# A nanobody against a MADF domain

The target was a MADF domain-containing protein, represented here by what may be a single domain. The binding site lay mostly on helices, with contributions from loops, and the binder was a 120-residue nanobody. All structures and binding effects described here were inferred by computation, not observed in experiments.

Target sequence: MSSKLFDTIEFLKSYEEHPCLWNKTIPDFHNRLKRDAAEEQLLPISGLANIKELHAKIRSIRGTYNQEVAKINKSMRTGSGTSDIYKPKLQWFSYADSFLRKNVDLNMQTESNLVS

Starting nanobody: EVQLVESGGGLVQPGGSLRLSCAASGFTISTYNMAWFRQAPGKEREFVAESDIDGTLTYGASVVGRFTMSRDDSKNTVYLQMNSLRAEDTAVYYCAAYRDPYSEDYEEYWGQGTLVTVSS

Residues are numbered sequentially along each chain, without an antibody numbering scheme. At the start, the binder's CDR3 loop lay against target K24, the stretch from F29 to D36, and R59. CDR2 met target K52, while the framework reached target A56, R59, S60, G63, Q67 and W92.

## CDR3 and the target's arginines

The first mutant combined Y98E and E104D, and its predicted affinity rose relative to the starting design. Binder Y98 had simply rested on target R59. Glutamate kept that packing and added salt bridges to target R59 and R62, while position 104 only grazed target H30 before and after. Charge pairing at 98 was the likelier cause, although it was not tested alone. Both edits were kept.

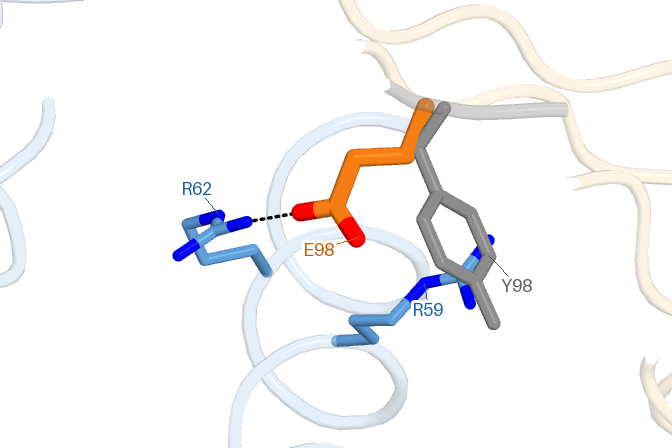
Y98E beside target R59 and R62, with the old side chain gray, the new one orange and target residues blue. Here and below, any dashes link polar atoms that lie close in one sampled model; the text follows the consensus of the predictions, so the two can differ.

The T58Y, Y102T mutant was predicted to be a better binder than the best design so far. In CDR2, position 58 still packed on target K52. In CDR3, Y102 had lain against target R32 and R35, whereas threonine touched H30 and R32 and hydrogen-bonded to R32. Binder D100 also gained a salt bridge to that arginine, perhaps because the smaller neighbour left it room. Both edits were carried forward.

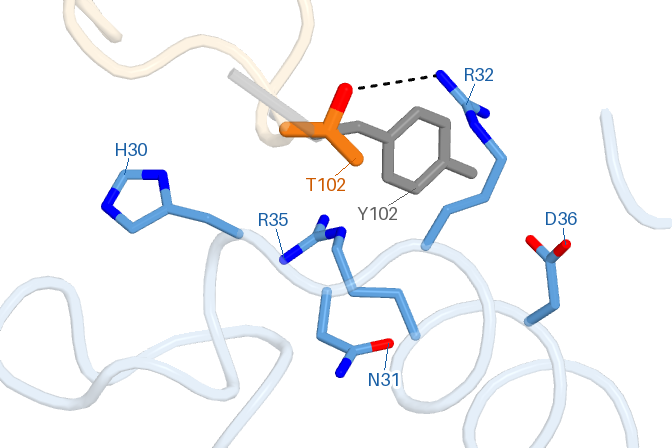
Y102T near target H30, R32 and R35.

With D100G and T102Y, the mutant was predicted to perform far worse than the best design so far. Glycine lost the salt bridge to target R32, and tyrosine returned to packing on R32 and R35 without threonine's hydrogen bond. Polar recognition of this arginine appeared to matter more than aromatic bulk. The pair was discarded.

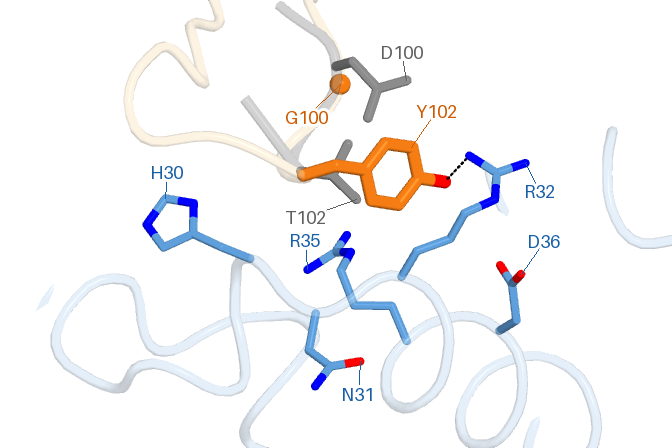
D100G and T102Y near target H30, R32 and R35.

For the A96Y mutant, predicted affinity rose over the best design so far. Alanine, at the base of CDR3, had scarcely reached target R59, whereas tyrosine packed against it. An aromatic ring can lie along an arginine side chain, and probably filled unused space here. Nearby contacts rearranged: binder Q39 replaced R45 as a partner of target Q67, and binder E50 lost a salt bridge to target R59. This single edit was kept.

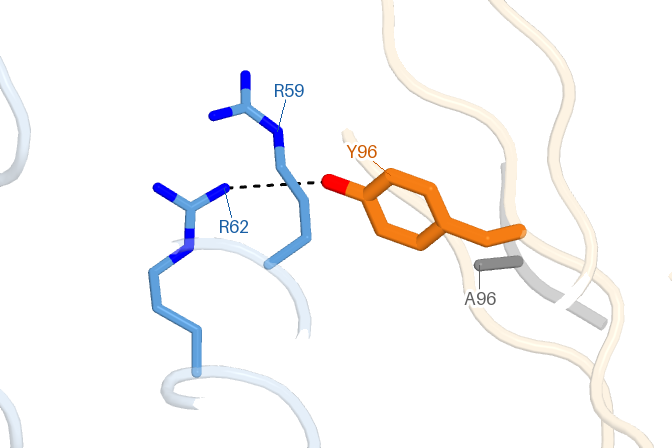
A96Y beside target R59 and R62.

The E98K, E108V mutant was expected to be a far worse binder than the best design so far. Binder E98 had paired with target R59 and R62, and E108 with R62. The mutant could not be placed reliably on the target, so its contacts were unknown. Removing both acids and bringing a lysine toward the arginines plausibly turned attraction into repulsion. Neither edit was retained.

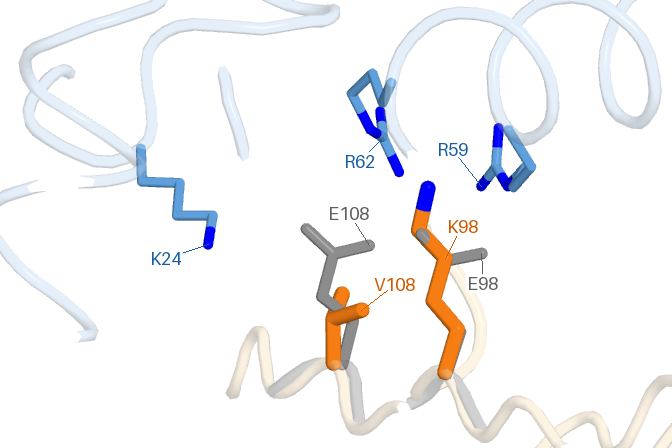
E98K and E108V laid onto the earlier pose, with target K24, R59 and R62.

## CDR2 and the body of CDR3

The Y58L, S103D mutant performed on par with the best design so far in the prediction. Leucine packed on target K52 as tyrosine had, and position 103 kept its hydrogen bond to target H30. That bond used the backbone, which may explain why a different side chain was tolerated. Binder E50 lost its salt bridge to target K52 without an evident net cost. The edits were not adopted.

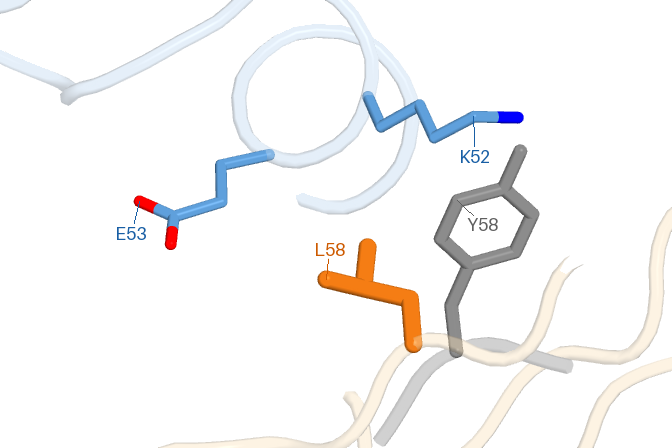
Y58L beside target K52 and E53.

For the Y106W, E108P mutant, predicted affinity fell far below that of the best design so far. Tryptophan preserved tyrosine's packing on target K24 and F29, but proline made no lasting contact, and target R62 lost its salt bridges to both binder E108 and E98. New pairings with target K24 and R32 apparently did not compensate. Proline may also have constrained the loop. Both edits were dropped.

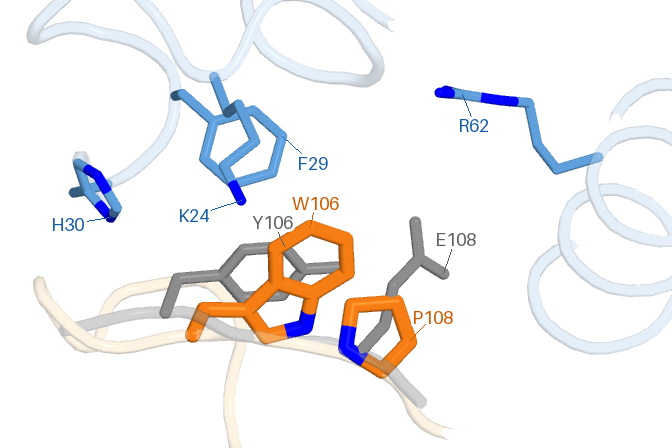
Y106W and E108P near target K24, F29, H30 and R62.

The Y96R, E108S mutant was modelled as a far worse binder than the best design so far. It took a different pose, in which binder R96 packed on and hydrogen-bonded to target H30, in place of tyrosine's contact with R59. Serine lost the salt bridge to target R62. An added positive charge and a missing acid probably suited the arginine-rich surface poorly, and the mutant was set aside.

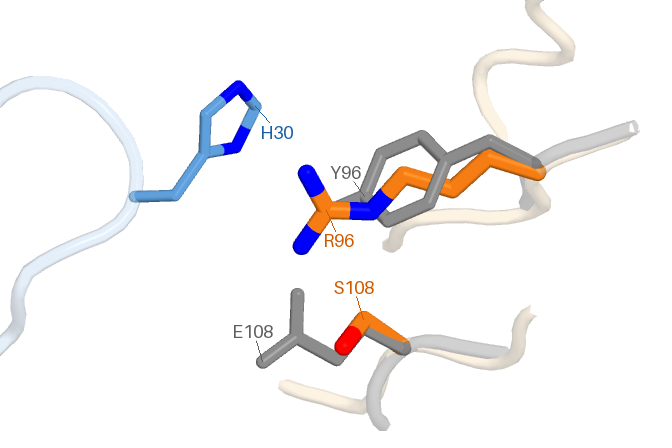
Y96R and E108S with target H30, the old binder laid onto the new pose.

With P101I and T102D, predicted performance was about level with the best design so far. Binder P101 had packed on target F29 and R35 and made a backbone hydrogen bond to H30, while T102 had touched H30 and R32. In a shifted pose, both replacements only brushed R32. New backbone bonding between binder Y106 and target H30, and a salt bridge from binder D100 to target R32, may have offset the losses. Neither edit was kept.

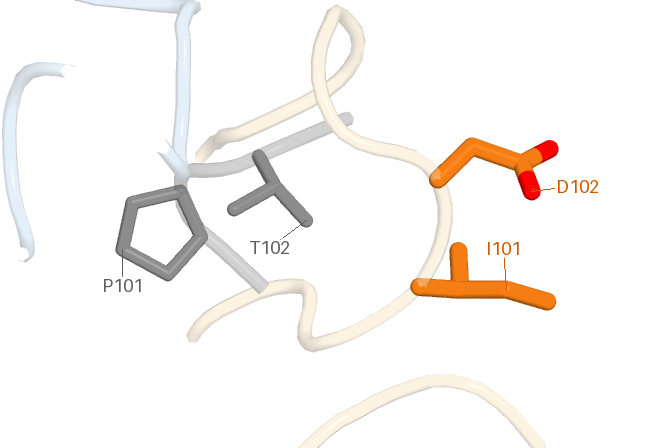
P101I and T102D, the old binder laid onto the new pose, with no target residue close enough to draw.

For the D52I, Y106Q mutant, computed affinity dropped steeply from the best design so far. Binder D52, in CDR2, had formed a salt bridge with target K52, which isoleucine hardly reached. Glutamine at 106 still touched target F29 but no longer K24, and binder E98 lost its pairing with target R62. Losing either the charge or the ring could have been responsible. Both edits were rejected.

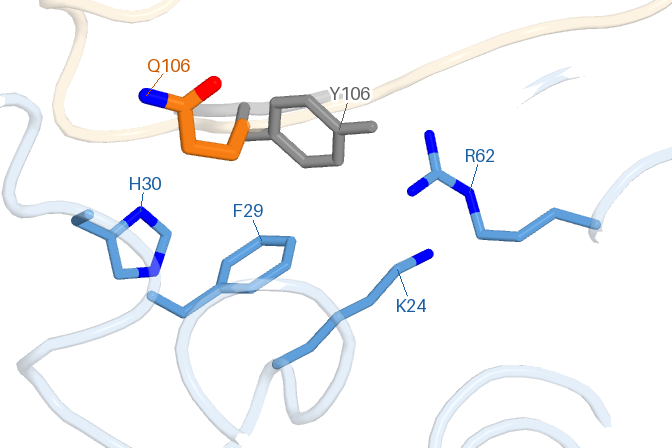
Y106Q near target K24, F29, H30 and R62.

## The loops around target K52 and R59

The mutant carrying T31L, N33D, E50V and Y58K was predicted to bind better than the best design so far. In CDR1, position 31 stayed clear of the target, while D33 formed a salt bridge to target R59 where asparagine had made no steady contact. In CDR2, V50 and K58 gave up the salt bridge and packing that their predecessors had made with target K52. Binder D54 now paired with that lysine, and binder T56 packed on it.

The acidic contacts thus seemed to have found a more favorable arrangement, though no single edit could be credited. All four were carried forward.

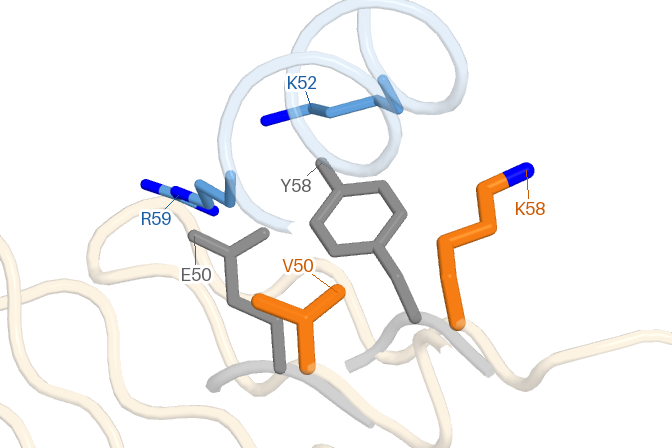
E50V and Y58K near target K52 and R59.

With K58Y, Y96A, D100G and T102Y, the mutant was expected to perform far worse than the best design so far. No trustworthy pose emerged. Binder K58 had made no steady contact, but Y96 had packed on target R59 and hydrogen-bonded to R62, and D100 and T102 had held target R32. Each CDR3 edit undid or repeated a change already examined, and together they probably weakened both regions. None of the four was kept.

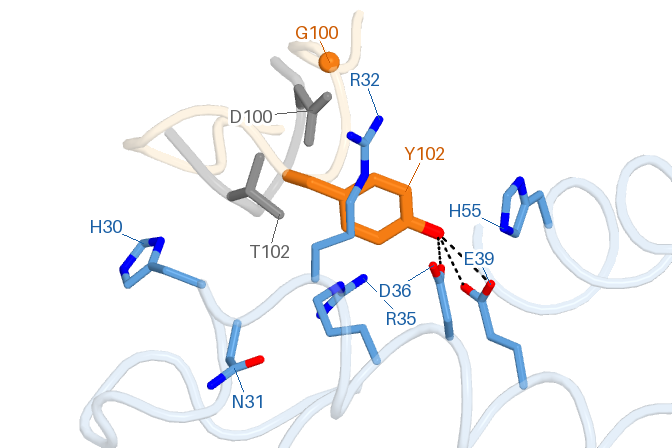
D100G and T102Y near target H30, R32 and R35.

For the Y96D, Y106R mutant, predicted affinity fell sharply relative to the best design so far. Aspartate replaced tyrosine's contacts with a salt bridge to target R59, but binder D33 lost its own bridge to that residue. Arginine at 106 left target K24 and F29 and sat near the like charge of target R35. Hydrogen bonds from binder T102 and S103 also vanished. Repulsion and lost packing likely outweighed the new charge pair, and the edits were discarded.

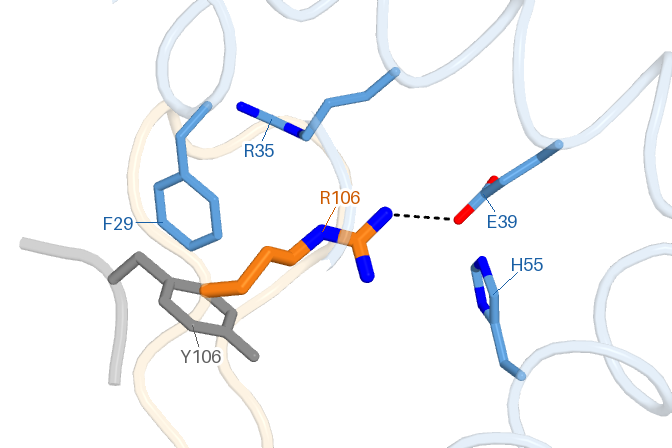
Y106R near target F29 and R35, the old binder laid onto the new pose.

## Target R62 and the stretch from F29 to R35

The V50I, E108V mutant was computed to be a far worse binder than the best design so far. Its placement was too uncertain to assign contacts. Binder V50 had only grazed target R59, whereas E108 had paired with target R62. Losing that acid was the more obvious suspect, although crowding by isoleucine could not be excluded. Neither edit was adopted.

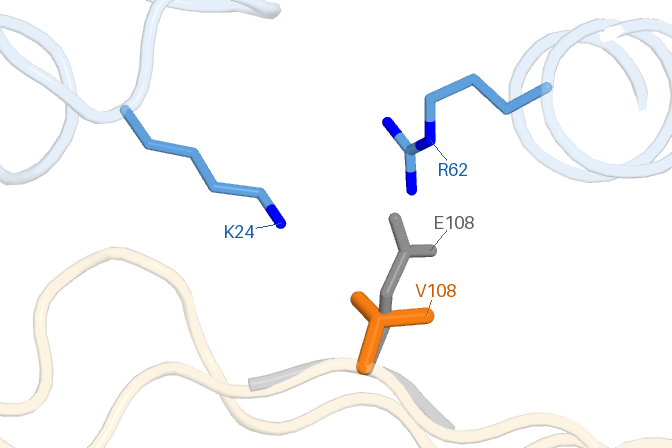
E108V laid onto the earlier pose, with target K24 and R62.

With D52P, D54R, D100Y and P101A, predicted performance was worse than that of the best design so far. Both CDR2 replacements lost their salt bridges to target K52. Binder Y100 packed on target R32 instead of pairing with its charge, and A101 lost proline's contacts. The pose shifted, and new backbone bonds to target H30 and R32 may have softened the loss. The mutant was set aside.

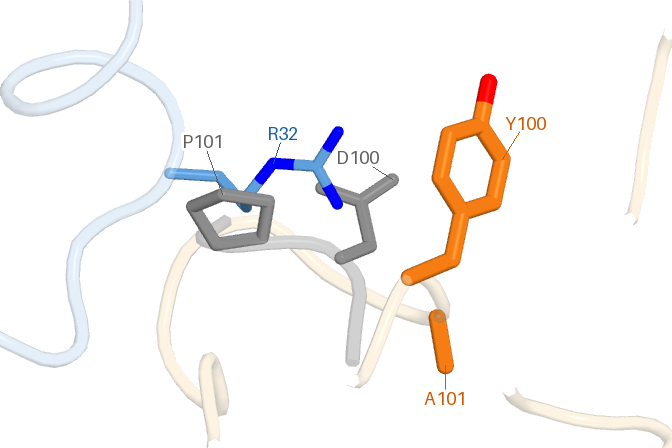
D100Y and P101A with target R32, the old binder laid onto the new pose.

For the E98W, T102D mutant, predicted affinity fell far below that of the best design so far. No reliable complex was obtained. The edits removed the glutamate that paired with target R59 and R62 and the threonine that hydrogen-bonded to target R32. Since T102D had been tolerated alongside P101I, suspicion fell mainly on the bulky, uncharged W98, though the backgrounds differed. Both edits were dropped.

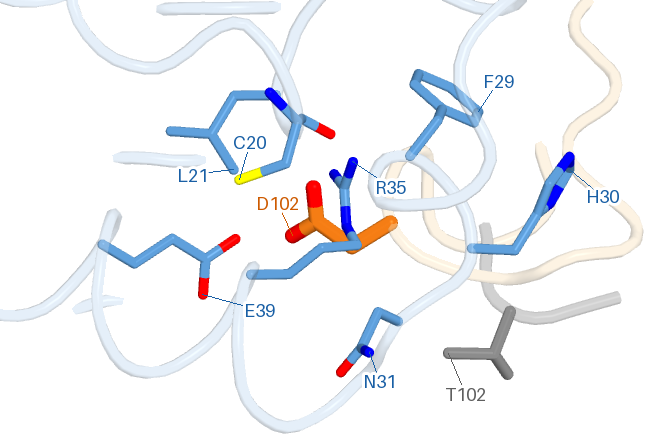
T102D laid onto the earlier pose, near target F29, H30 and R35.

The P101M, Y106F mutant was predicted to be a far worse binder than the best design so far. Its pose was uncertain too. Binder P101 had packed on target F29 and R35, and Y106 on K24 and F29. Those contacts did not explain so large a loss, since isoleucine had been tolerated at 101 and phenylalanine retained a ring at 106. Neither edit was kept.

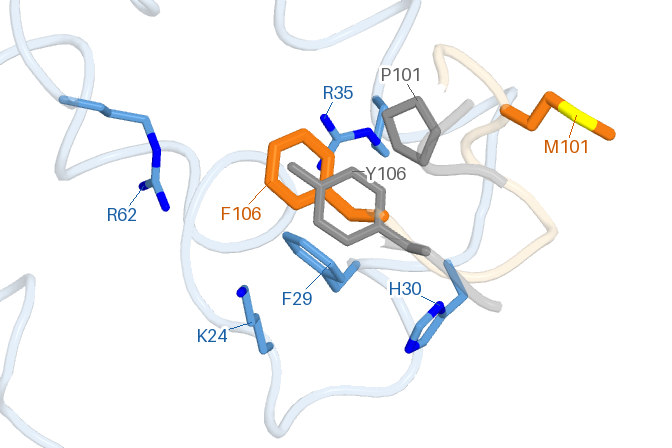
P101M and Y106F near target K24, F29, H30 and R35.

## What the target wanted from a binder

The best design overall carried T31L, N33D, E50V, T58K, A96Y, Y98E, Y102T and E104D. It was predicted to bind far better than the starting nanobody, with a confidently modelled interface.

Final nanobody: EVQLVESGGGLVQPGGSLRLSCAASGFTISLYDMAWFRQAPGKEREFVAVSDIDGTLKYGASVVGRFTMSRDDSKNTVYLQMNSLRAEDTAVYYCYAERDPTSDDYEEYWGQGTLVTVSS

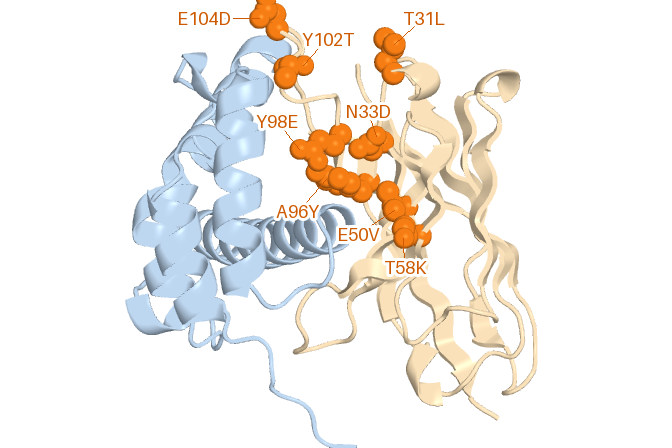
The final complex, with the target pale blue, the binder pale orange and side chains that differ from the start as orange spheres.

The predictions favored acidic side chains facing the target's positive charges: binder D33 and E98 at target R59, E98 and E108 at target R62, D100 at target R32, and D52 and D54 at target K52. Every mutant that replaced binder E108 was predicted to bind far worse, though each carried another edit.

The predictions also favored close packing among these charges. Tyrosine at binder position 96, against target R59, was the only improvement traced to a single edit. Binder P101 and Y106 covered target F29, and the small, polar T102 suited target R32. Framework residues F37, E44, R45, F47 and W110 completed the interface but were never varied. Binder positions 58 and 103 appeared more permissive.

The changes to avoid, according to the predictions, were removing the acids that faced the target's arginines, placing positive charge at binder positions 96, 98 or 106, and giving up the tyrosines at 96 and 106.